Engineer: The target is a bacterial DinB-like domain-containing protein, and the sequence shown may be just one domain of it.
Target sequence: MTPSAPEALPVLSRTPGTLDALLRGLGSGWTERREGPGTWSPREVVGHLLDAERVNWLPRLRAILHGDGVFPPFDRSAHLETYREWTLDDLLDAFAAERTRSLDELAGFRLSPADLERQGTHPEFGTVTAGQLLATWAVHDLDHLVQITRTMAGGSREAVGPWRAYLRVLENGDG
The binder is a 78-residue minibinder.
Starting binder sequence: RELPFKDPALNRLVERALAELERALAARGDTTEVDTRTASADERDGVTSIFFFVSGAMFKYSFDADGTLTSKVRRAMR

Predicted complex (target, then binder):
Amino acid sequence: MTPSAPEALPVLSRTPGTLDALLRGLGSGWTERREGPGTWSPREVVGHLLDAERVNWLPRLRAILHGDGVFPPFDRSAHLETYREWTLDDLLDAFAAERTRSLDELAGFRLSPADLERQGTHPEFGTVTAGQLLATWAVHDLDHLVQITRTMAGGSREAVGPWRAYLRVLENGDG
Amino acid sequence: RELPFKDPALNRLVERALAELERALAARGDTTEVDTRTASADERDGVTSIFFFVSGAMFKYSFDADGTLTSKVRRAMR
């Protein structure tokens, strides 16, 4: 997949509503599940999405467009402490608001095809492009939706009884 | 003043939320100047919420469809 800015926007714009429809109002038996020790619950995944929204995507794009191109570091687990006392509703609300602000700012850049080829420096990957950053932003949303749904499903492995043989999300688990 | 949205009705809510925020900061002895350009907003079920991230916390001010302030929330960012 090679999403340009127009192709990334429809996915990015829908993620808040998707999370809301999937998670809001569910009991903690769904939203606080973990696949194992040291892994994130669905609530914590939303916290990670909020943290990345505030400190990762647009700061990096601004570095490419208006700065020296050097990406700020991003602590992928800082959300566990930063939002420790926040409810899932707080996180869903803040993420939706921040995504709206992000997409308004992105639209205001009026990026051209040439802008998408402009380069930045990732601390691990070295040289990358604005187009790659935007594509990754959209796929990152999808990757975390997979993580959320896999975590929710996995916690019901025993509850589904023999139907687990038909459910791919439960394949490759013990038992 | 530089307000964050194109919609004048939404910006009026930002100004009202800012007044609440300034009172909340003052009550805590916090003199931080708030940059309203960074306010964000979400609308859900007829309720509009205005968010500020300032002084290590998220502040949320929610208004019903009639424009009445119905909720004030502060959450620390640890």

Analyst: Every structure and binding effect discussed here is computed, not measured, and any of them could be mistaken.

Engineer: Trial 1 is F51R. F51 sits on the binder's strand 2, where its ring rests against the target's D93, A94 and A97. In which direction does F51R push predicted binding?

Analyst: Downward, by a large margin, so the working design keeps F51. The model finds no reliable placement for the arginine variant on the target. D93 could attract a positive charge, but the two alanines offer it nothing, and the likely cost is a charged group placed where a nonpolar one fitted.

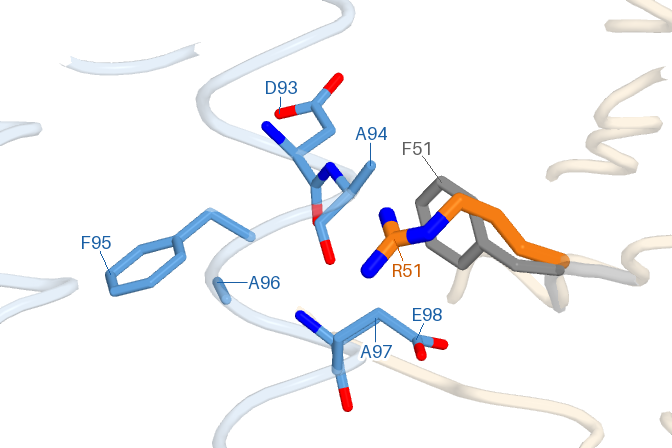
Close-up of F51R laid onto the earlier design's pose, with the old side chain in gray, the new one in orange and the target's D93, A94, F95, A96, A97 and E98 in blue. These views use one predicted model apiece and draw its polar contacts as dashes; some don't hold up in repeat predictions, and the text doesn't count them.

Engineer: Trial 2 is M77E. M77 is in the loop near the binder's C-terminus and lies against the target's R54, T82, Y83 and W86. Would the M77E variant be expected to bind more weakly than the working design, or more strongly?

Analyst: More strongly, according to the prediction, so E77 is carried forward. The glutamate gives up the contacts with Y83 and W86, keeps T82, and forms a salt bridge with R54. The probable reason is charge: a negative side chain suits the target's arginine better than a neutral methionine does.

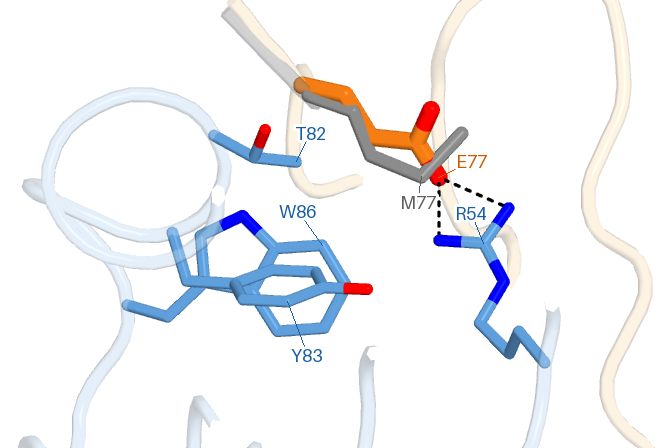
Close-up of M77E with the target's R54, T82, Y83 and W86.

Engineer: Trial 3 is K60R, made on the design with E77. K60 is on the binder's strand 3 and forms a salt bridge with the target's D93. Does K60R impair predicted binding?

Analyst: No; binding is expected to stay about the same, and the working design keeps K60. R60 still pairs with D93 and also reaches D90. Both side chains are positive, which probably explains why they are nearly interchangeable here. The additional salt bridge brings no predicted gain.

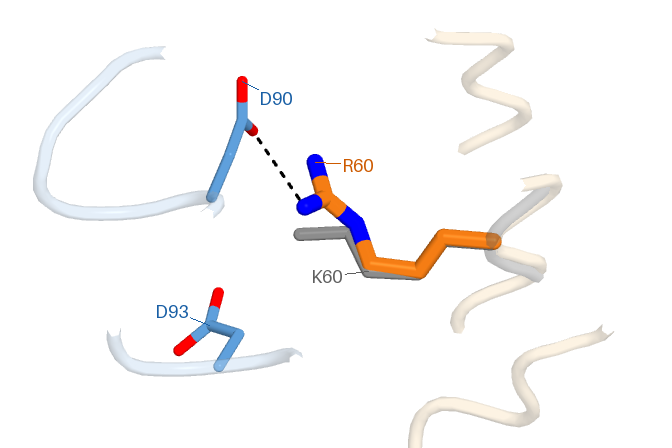
Close-up of K60R with the target's D90 and D93.

Engineer: Trial 4 is F53M. F53, on strand 2 of the binder, packs against the target's R54 and E98. Rate F53M on predicted binding: helps, hurts or neutral?

Analyst: Hurts, and severely, by the prediction. F53 stays. With methionine there, the model no longer settles on a dependable bound arrangement. Methionine is also nonpolar, so greasiness alone doesn't seem to be enough; the inference is that the broad aromatic ring matters.

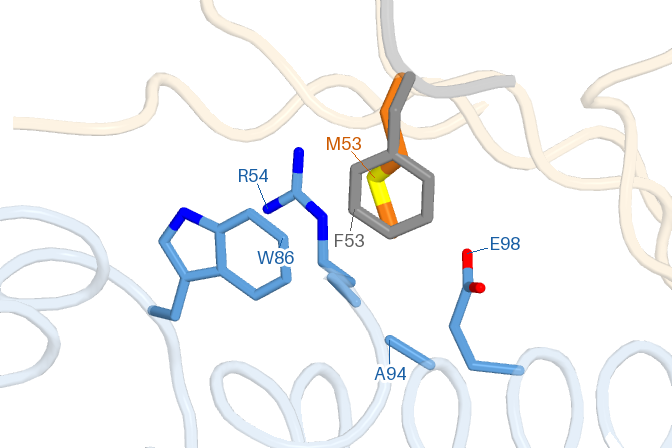
Close-up of F53M with the target's R54, W86, A94 and E98.

Engineer: Trial 5 returns to strand 2 with F51Y. F51 still touches the target's D93, A94 and A97. Does F51Y weaken or strengthen the predicted association?

Analyst: It weakens it, by a wide margin, and F51 is retained. The tyrosine remains against D93 and A97 but loses its contact with A94. Tyrosine keeps the ring and adds a polar hydroxyl, so the likely problem is that added polarity beside the target's alanines.

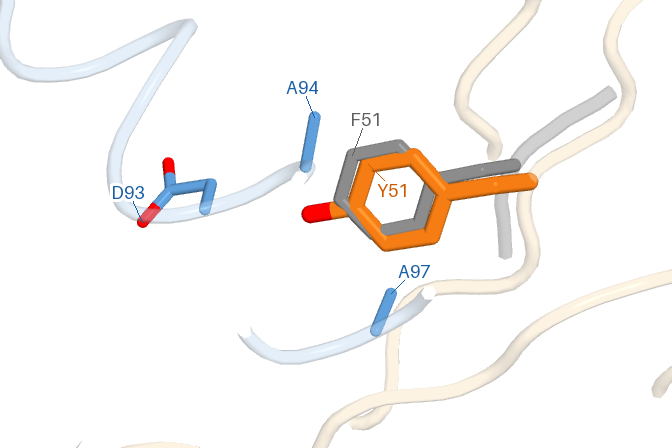
Close-up of F51Y with the target's D93, A94 and A97.

Engineer: Trial 6 combines two mutations, F53Y and E77D. In the working design, F53 packs on the target's R54 and E98, while E77 forms a salt bridge with R54 and touches T82. Do F53Y and E77D together make a better binder, as predicted?

Analyst: No, a much worse one, so neither mutation is kept. Neither new side chain has a trustworthy position against the target. The tyrosine adds a hydroxyl, and the aspartate keeps the negative charge on a shorter side chain; either could be responsible. Because they were tried together, the loss can't be assigned to one of them.

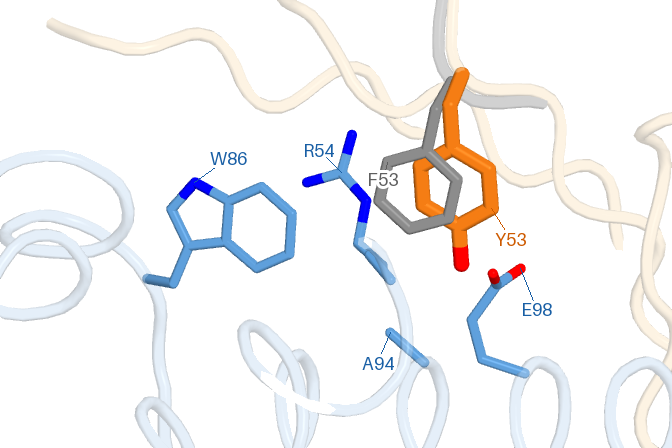
Close-up of F53Y laid onto the earlier design's pose, with the target's R54, W86, A94 and E98.

Engineer: Trial 7 is A76P. A76 is on the binder's strand 4, and its backbone hydrogen-bonds to the target's W86. In which direction does A76P push predicted binding?

Analyst: Nowhere to speak of; it stays about level, and the working design keeps A76. The proline's backbone still makes the hydrogen bond to W86, and the binder's F53 now touches W86 as well. The simplest inference is that the swap is tolerated because this position's main contact comes from the backbone and survives.

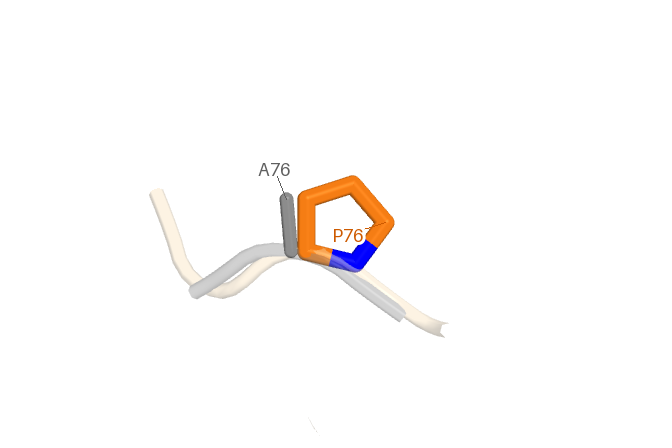
Close-up of A76P, with no target residue close enough to be drawn.

Engineer: Trial 8 pairs A39L with R78Q. A39 is in a loop, just within reach of the target's R101. R78 is in the C-terminal loop, where it packs on the target's E81, forms a salt bridge with it, and shares a backbone-to-backbone hydrogen bond with T82. Would this double variant be predicted to bind more weakly than the working design, or more strongly?

Analyst: More weakly, so both mutations are dropped. L39 makes no more of R101 than the alanine did. Q78 keeps the packing on E81 and the backbone bond to T82, but the salt bridge is gone. Losing that charge pairing is a plausible cause, though the trial doesn't separate the two mutations.

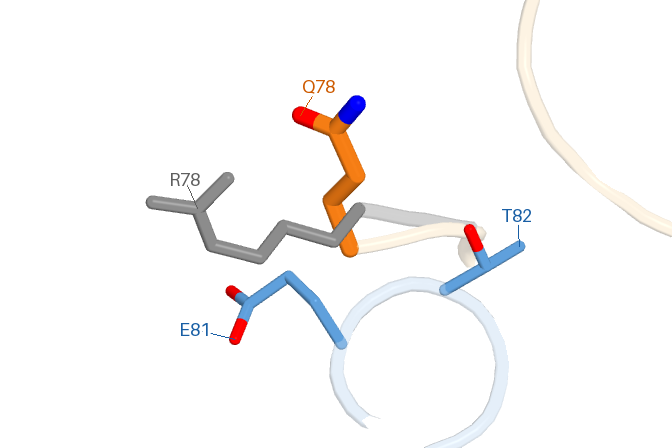
Close-up of R78Q with the target's E81 and T82.

Engineer: Trial 9 is R75F. R75, on strand 4 of the binder, packs against the target's W86 and D90 and forms a salt bridge with D90. Does R75F impair predicted binding?

Analyst: Yes, badly, and R75 remains. The phenylalanine has no well-defined place at the interface. It could in principle stack against a tryptophan, but it has no charge to offer D90, and that is the likeliest reason for the loss.

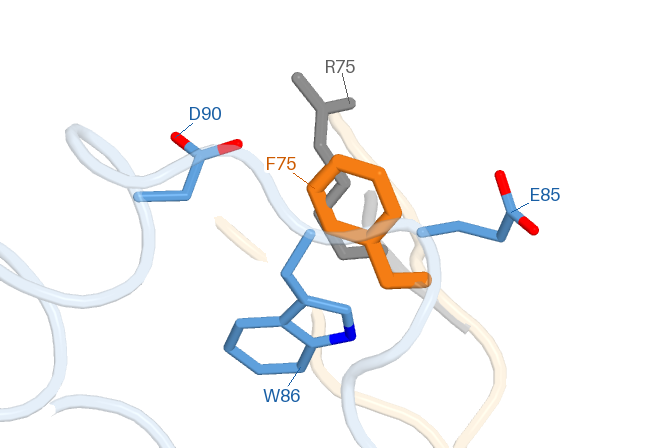
Close-up of R75F with the target's E85, W86 and D90.

Engineer: Trial 10 is K60Q, at the strand 3 position whose lysine pairs with the target's D93. Rate K60Q on predicted binding: helps, hurts or neutral?

Analyst: Hurts, with a large predicted loss. K60 is kept. Q60 isn't placed reliably against the target at all. Glutamine is polar but uncharged, so it can't form a salt bridge with D93. Arginine, which keeps the positive charge, was tolerated here, which supports charge as the explanation.

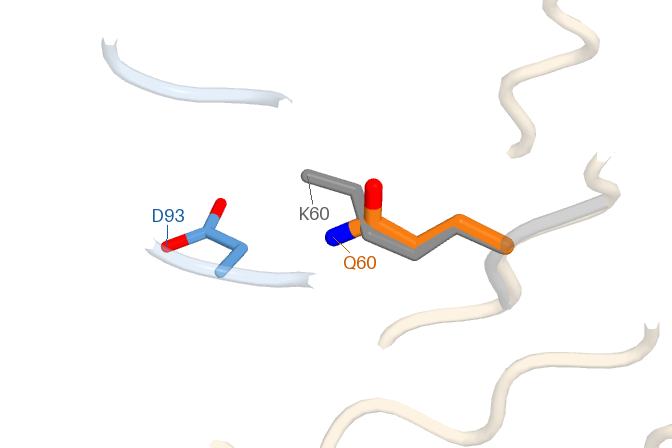
Close-up of K60Q laid onto the earlier design's pose, with the target's D93.

Engineer: Trial 11 is R75E, which puts a negative side chain where R75 packs on the target's W86 and D90 and pairs with D90. Does R75E weaken or strengthen the predicted association?

Analyst: It weakens it greatly, and the working design still has R75. The model offers no believable bound position for E75. The likely reason is simple electrostatics: an attraction to D90 becomes a repulsion between two negative charges.

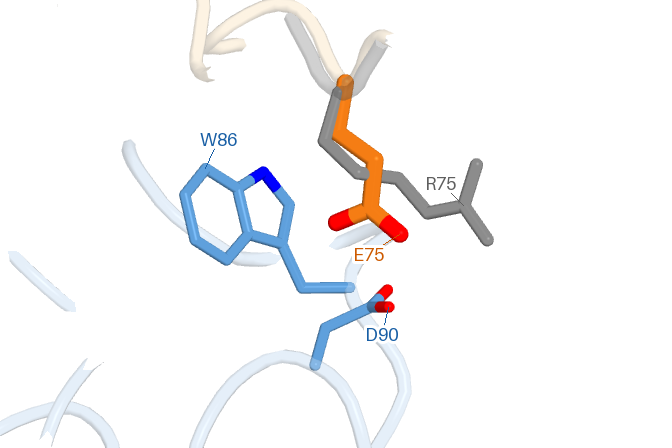
Close-up of R75E laid onto the earlier design's pose, with the target's W86 and D90.

Engineer: Trial 12 is F51M. The phenylalanine in the working design covers the target's D93, A94 and A97. Does F51M make this a better binder in the predictions?

Analyst: No, a worse one, though the drop is smaller than with arginine or tyrosine. F51 stays. M51 touches the same three target residues, and the binder's F53 even gains contact with W86. The contacts therefore don't explain the loss. What can be said is that a nonpolar replacement costs less here than a charged or hydroxyl-bearing one.

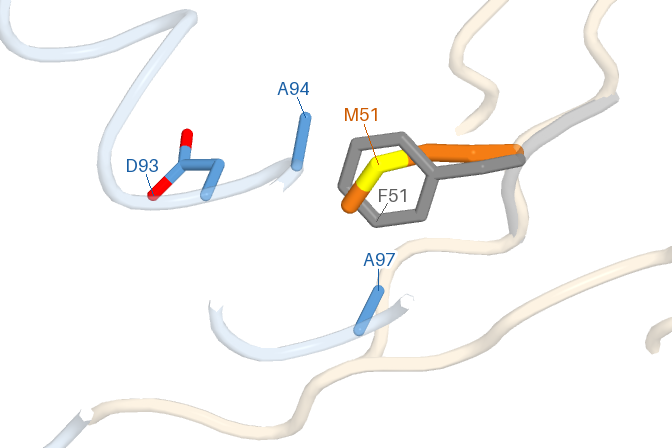
Close-up of F51M with the target's D93, A94 and A97.

Engineer: Trial 13 is S40I. S40 is on the binder's strand 1, packed against the target's A97, E98 and R101 and hydrogen-bonded to E98. In which direction does S40I push predicted binding?

Analyst: Sharply downward, so S40 is retained. I40 still packs on the same three target residues but can't make the hydrogen bond to E98. Nearby, the backbone bond from the binder's T38 to R101 disappears, as does F53's packing on E98, while M58 gains contact with D90. A bulky, nonpolar side chain probably suits this polar spot poorly.

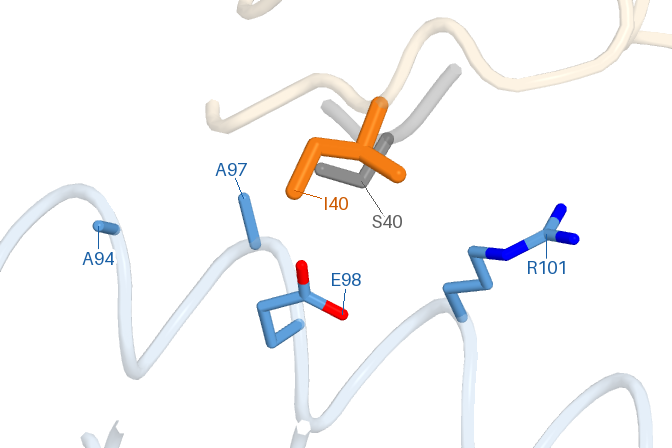
Close-up of S40I with the target's A94, A97, E98 and R101.

Engineer: Trial 14 is D42V. D42 is also on strand 1. It packs on the target's A97 but holds its negative charge close to that of D93. Would the D42V variant be expected to bind more weakly than the working design, or more strongly?

Analyst: More strongly, by the prediction, so V42 joins E77 in the working design. The valine packs on D93, A96 and A97. Around it, F53 gains W86, M58 gains D90, and K60 now pairs with D90 as well as D93. The likely reason is that a repulsive charge has been replaced by a nonpolar side chain suited to the alanines.

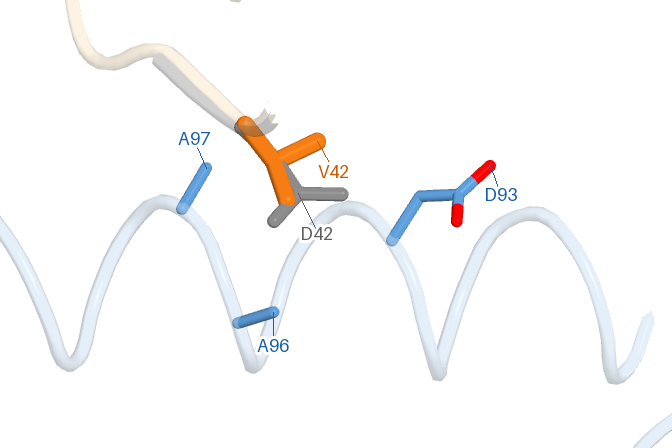
Close-up of D42V with the target's D93, A96 and A97.

Engineer: Trial 15 is E77A, on the design carrying both E77 and V42. E77 forms a salt bridge with the target's R54 and packs on T82. Does E77A impair predicted binding?

Analyst: Yes, it is predicted to bind less well, and E77 stays. A77 gains a contact with W86 but loses those with R54 and T82. Alanine has no charge to pair with R54, which is the probable cause and agrees with the gain seen when glutamate first arrived.

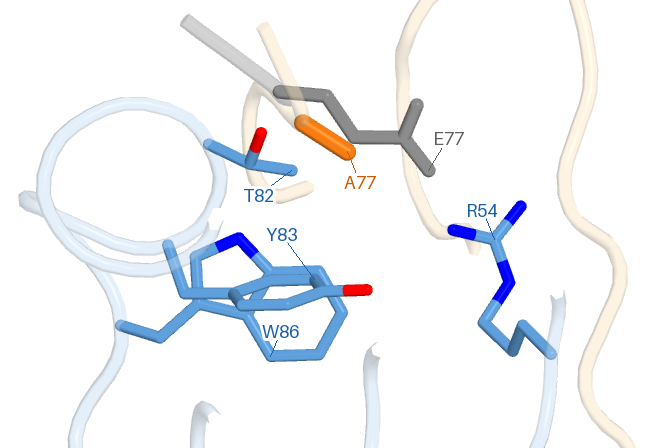
Close-up of E77A with the target's R54, T82, Y83 and W86.

Engineer: Trial 16 combines A41L with K60L. A41, on strand 1, only grazes the target's A97 and T100. K60 forms salt bridges with D90 and D93. Rate the pair on predicted binding: helps, hurts or neutral?

Analyst: Hurts, by a large predicted margin, and neither mutation is kept. L41 makes no more contact than the alanine did, L60 holds no steady contact with the target, and V42 loses its packing on A97. Loss of the positive charge at position 60 fits the glutamine result, but the added bulk at 41 could also contribute.

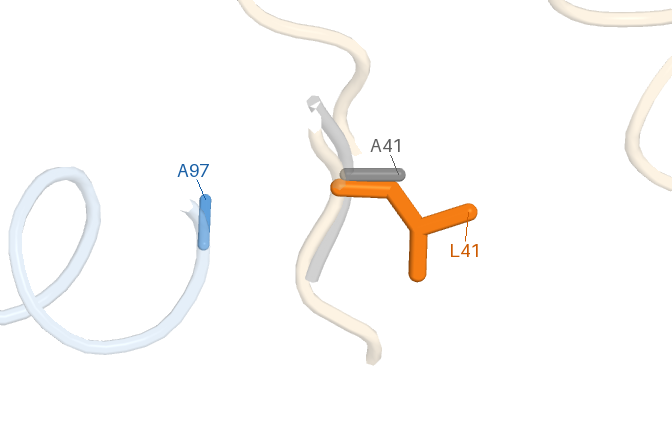
Close-up of A41L with the target's A97.

Engineer: Trial 17 joins A41S with F51L. A41 has its slight contact with the target's A97 and T100, and F51 packs on D93, A94 and A97. Does this pair weaken or strengthen the predicted association?

Analyst: It strengthens it, so S41 and L51 are both carried forward. L51 packs on A94 and A97 without touching D93, S41 only skims A97, and F53 loses its contact with W86. Fewer contacts don't explain a gain. A compact nonpolar leucine may simply suit the alanines, but the serine could share the credit.

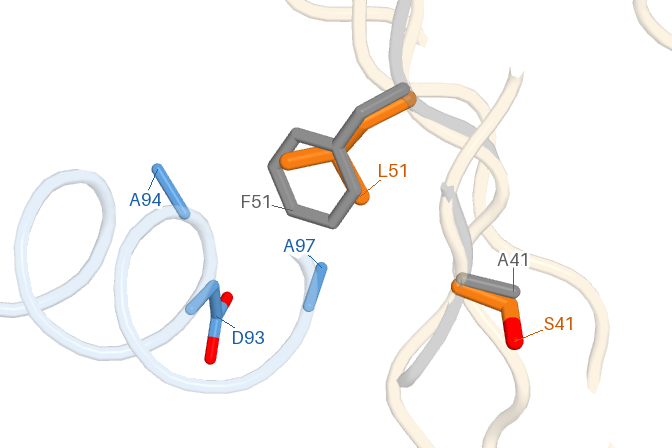
Close-up of F51L and A41S with the target's D93, A94 and A97.

Engineer: Trial 18 is F53M again, now on the design with S41, V42, L51 and E77. F53 packs on the target's R54 and E98. Does F53M make this a better binder in the predictions?

Analyst: No, a far worse one, and F53 stays. This time M53 does have a position, against R54 and W86, but contact with E98 is lost. S40's hydrogen bond to E98 and V42's packing on A97 go too. As before, losing the aromatic ring is the likely reason.

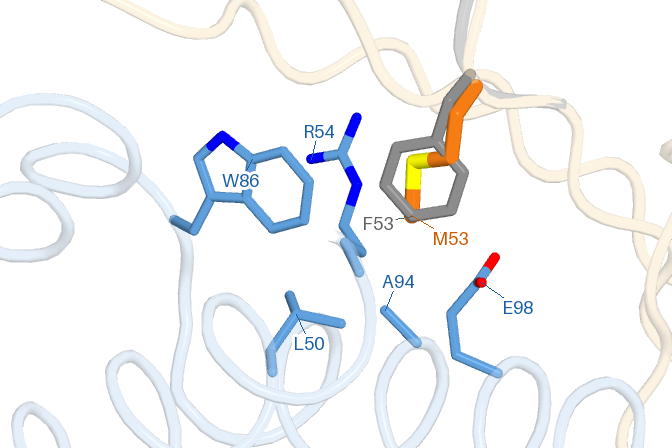
Close-up of F53M with the target's L50, R54, W86, A94 and E98.

Engineer: That completes the trials. Which design stands as the best?

Analyst: The one from trial 17, with A41S, D42V, F51L and M77E. It is predicted to bind far better than the starting design, and its modelled interface is a confident one.
Final binder sequence: RELPFKDPALNRLVERALAELERALAARGDTTEVDTRTASSVERDGVTSILFFVSGAMFKYSFDADGTLTSKVRRAER

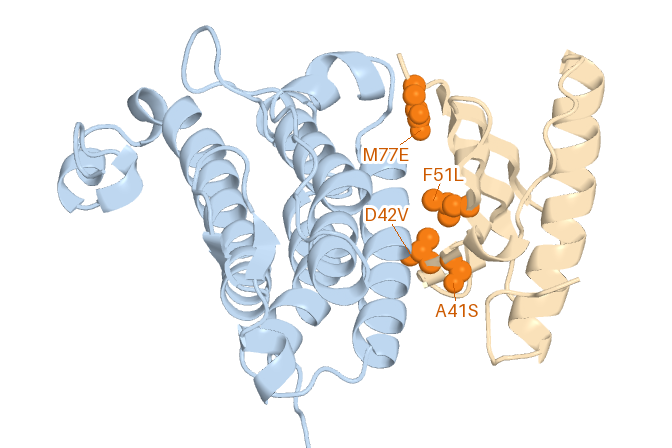
The whole final complex, with the target in pale blue, the binder in pale orange and the side chains that differ from the start shown as orange spheres.

Engineer: What does this target want from a binder?

Analyst: The predictions favor matching two kinds of surface. One is acidic: D90 and D93 call for positive side chains. At position 60, lysine and arginine do equally well, while glutamine fails, as does leucine in a paired trial. At position 75, arginine is favored over both phenylalanine and glutamate.

The other is the small nonpolar patch of A94, A96 and A97. Valine at 42 is favored over aspartate there. At 51, leucine is the best choice seen, though it arrived together with A41S; arginine and tyrosine are strongly disfavored, and methionine less so.

Around these, phenylalanine at 53 is favored beside R54 and E98. Methionine failed there twice, and tyrosine failed alongside another mutation. Glutamate at 77 suits R54 better than methionine or alanine, and serine at 40 suits E98 better than isoleucine. Position 76 works mainly through its backbone and accepts proline. Arginine at 78 seems worth keeping near E81 and E85, though its only test was a paired one.

What to avoid, then, is negative charge facing D90 or D93, polar or charged groups against the alanines, and the loss of a charge that already has a partner. Contact alone is a poor guide: methionine at 51 touched everything phenylalanine did and was still predicted to be worse.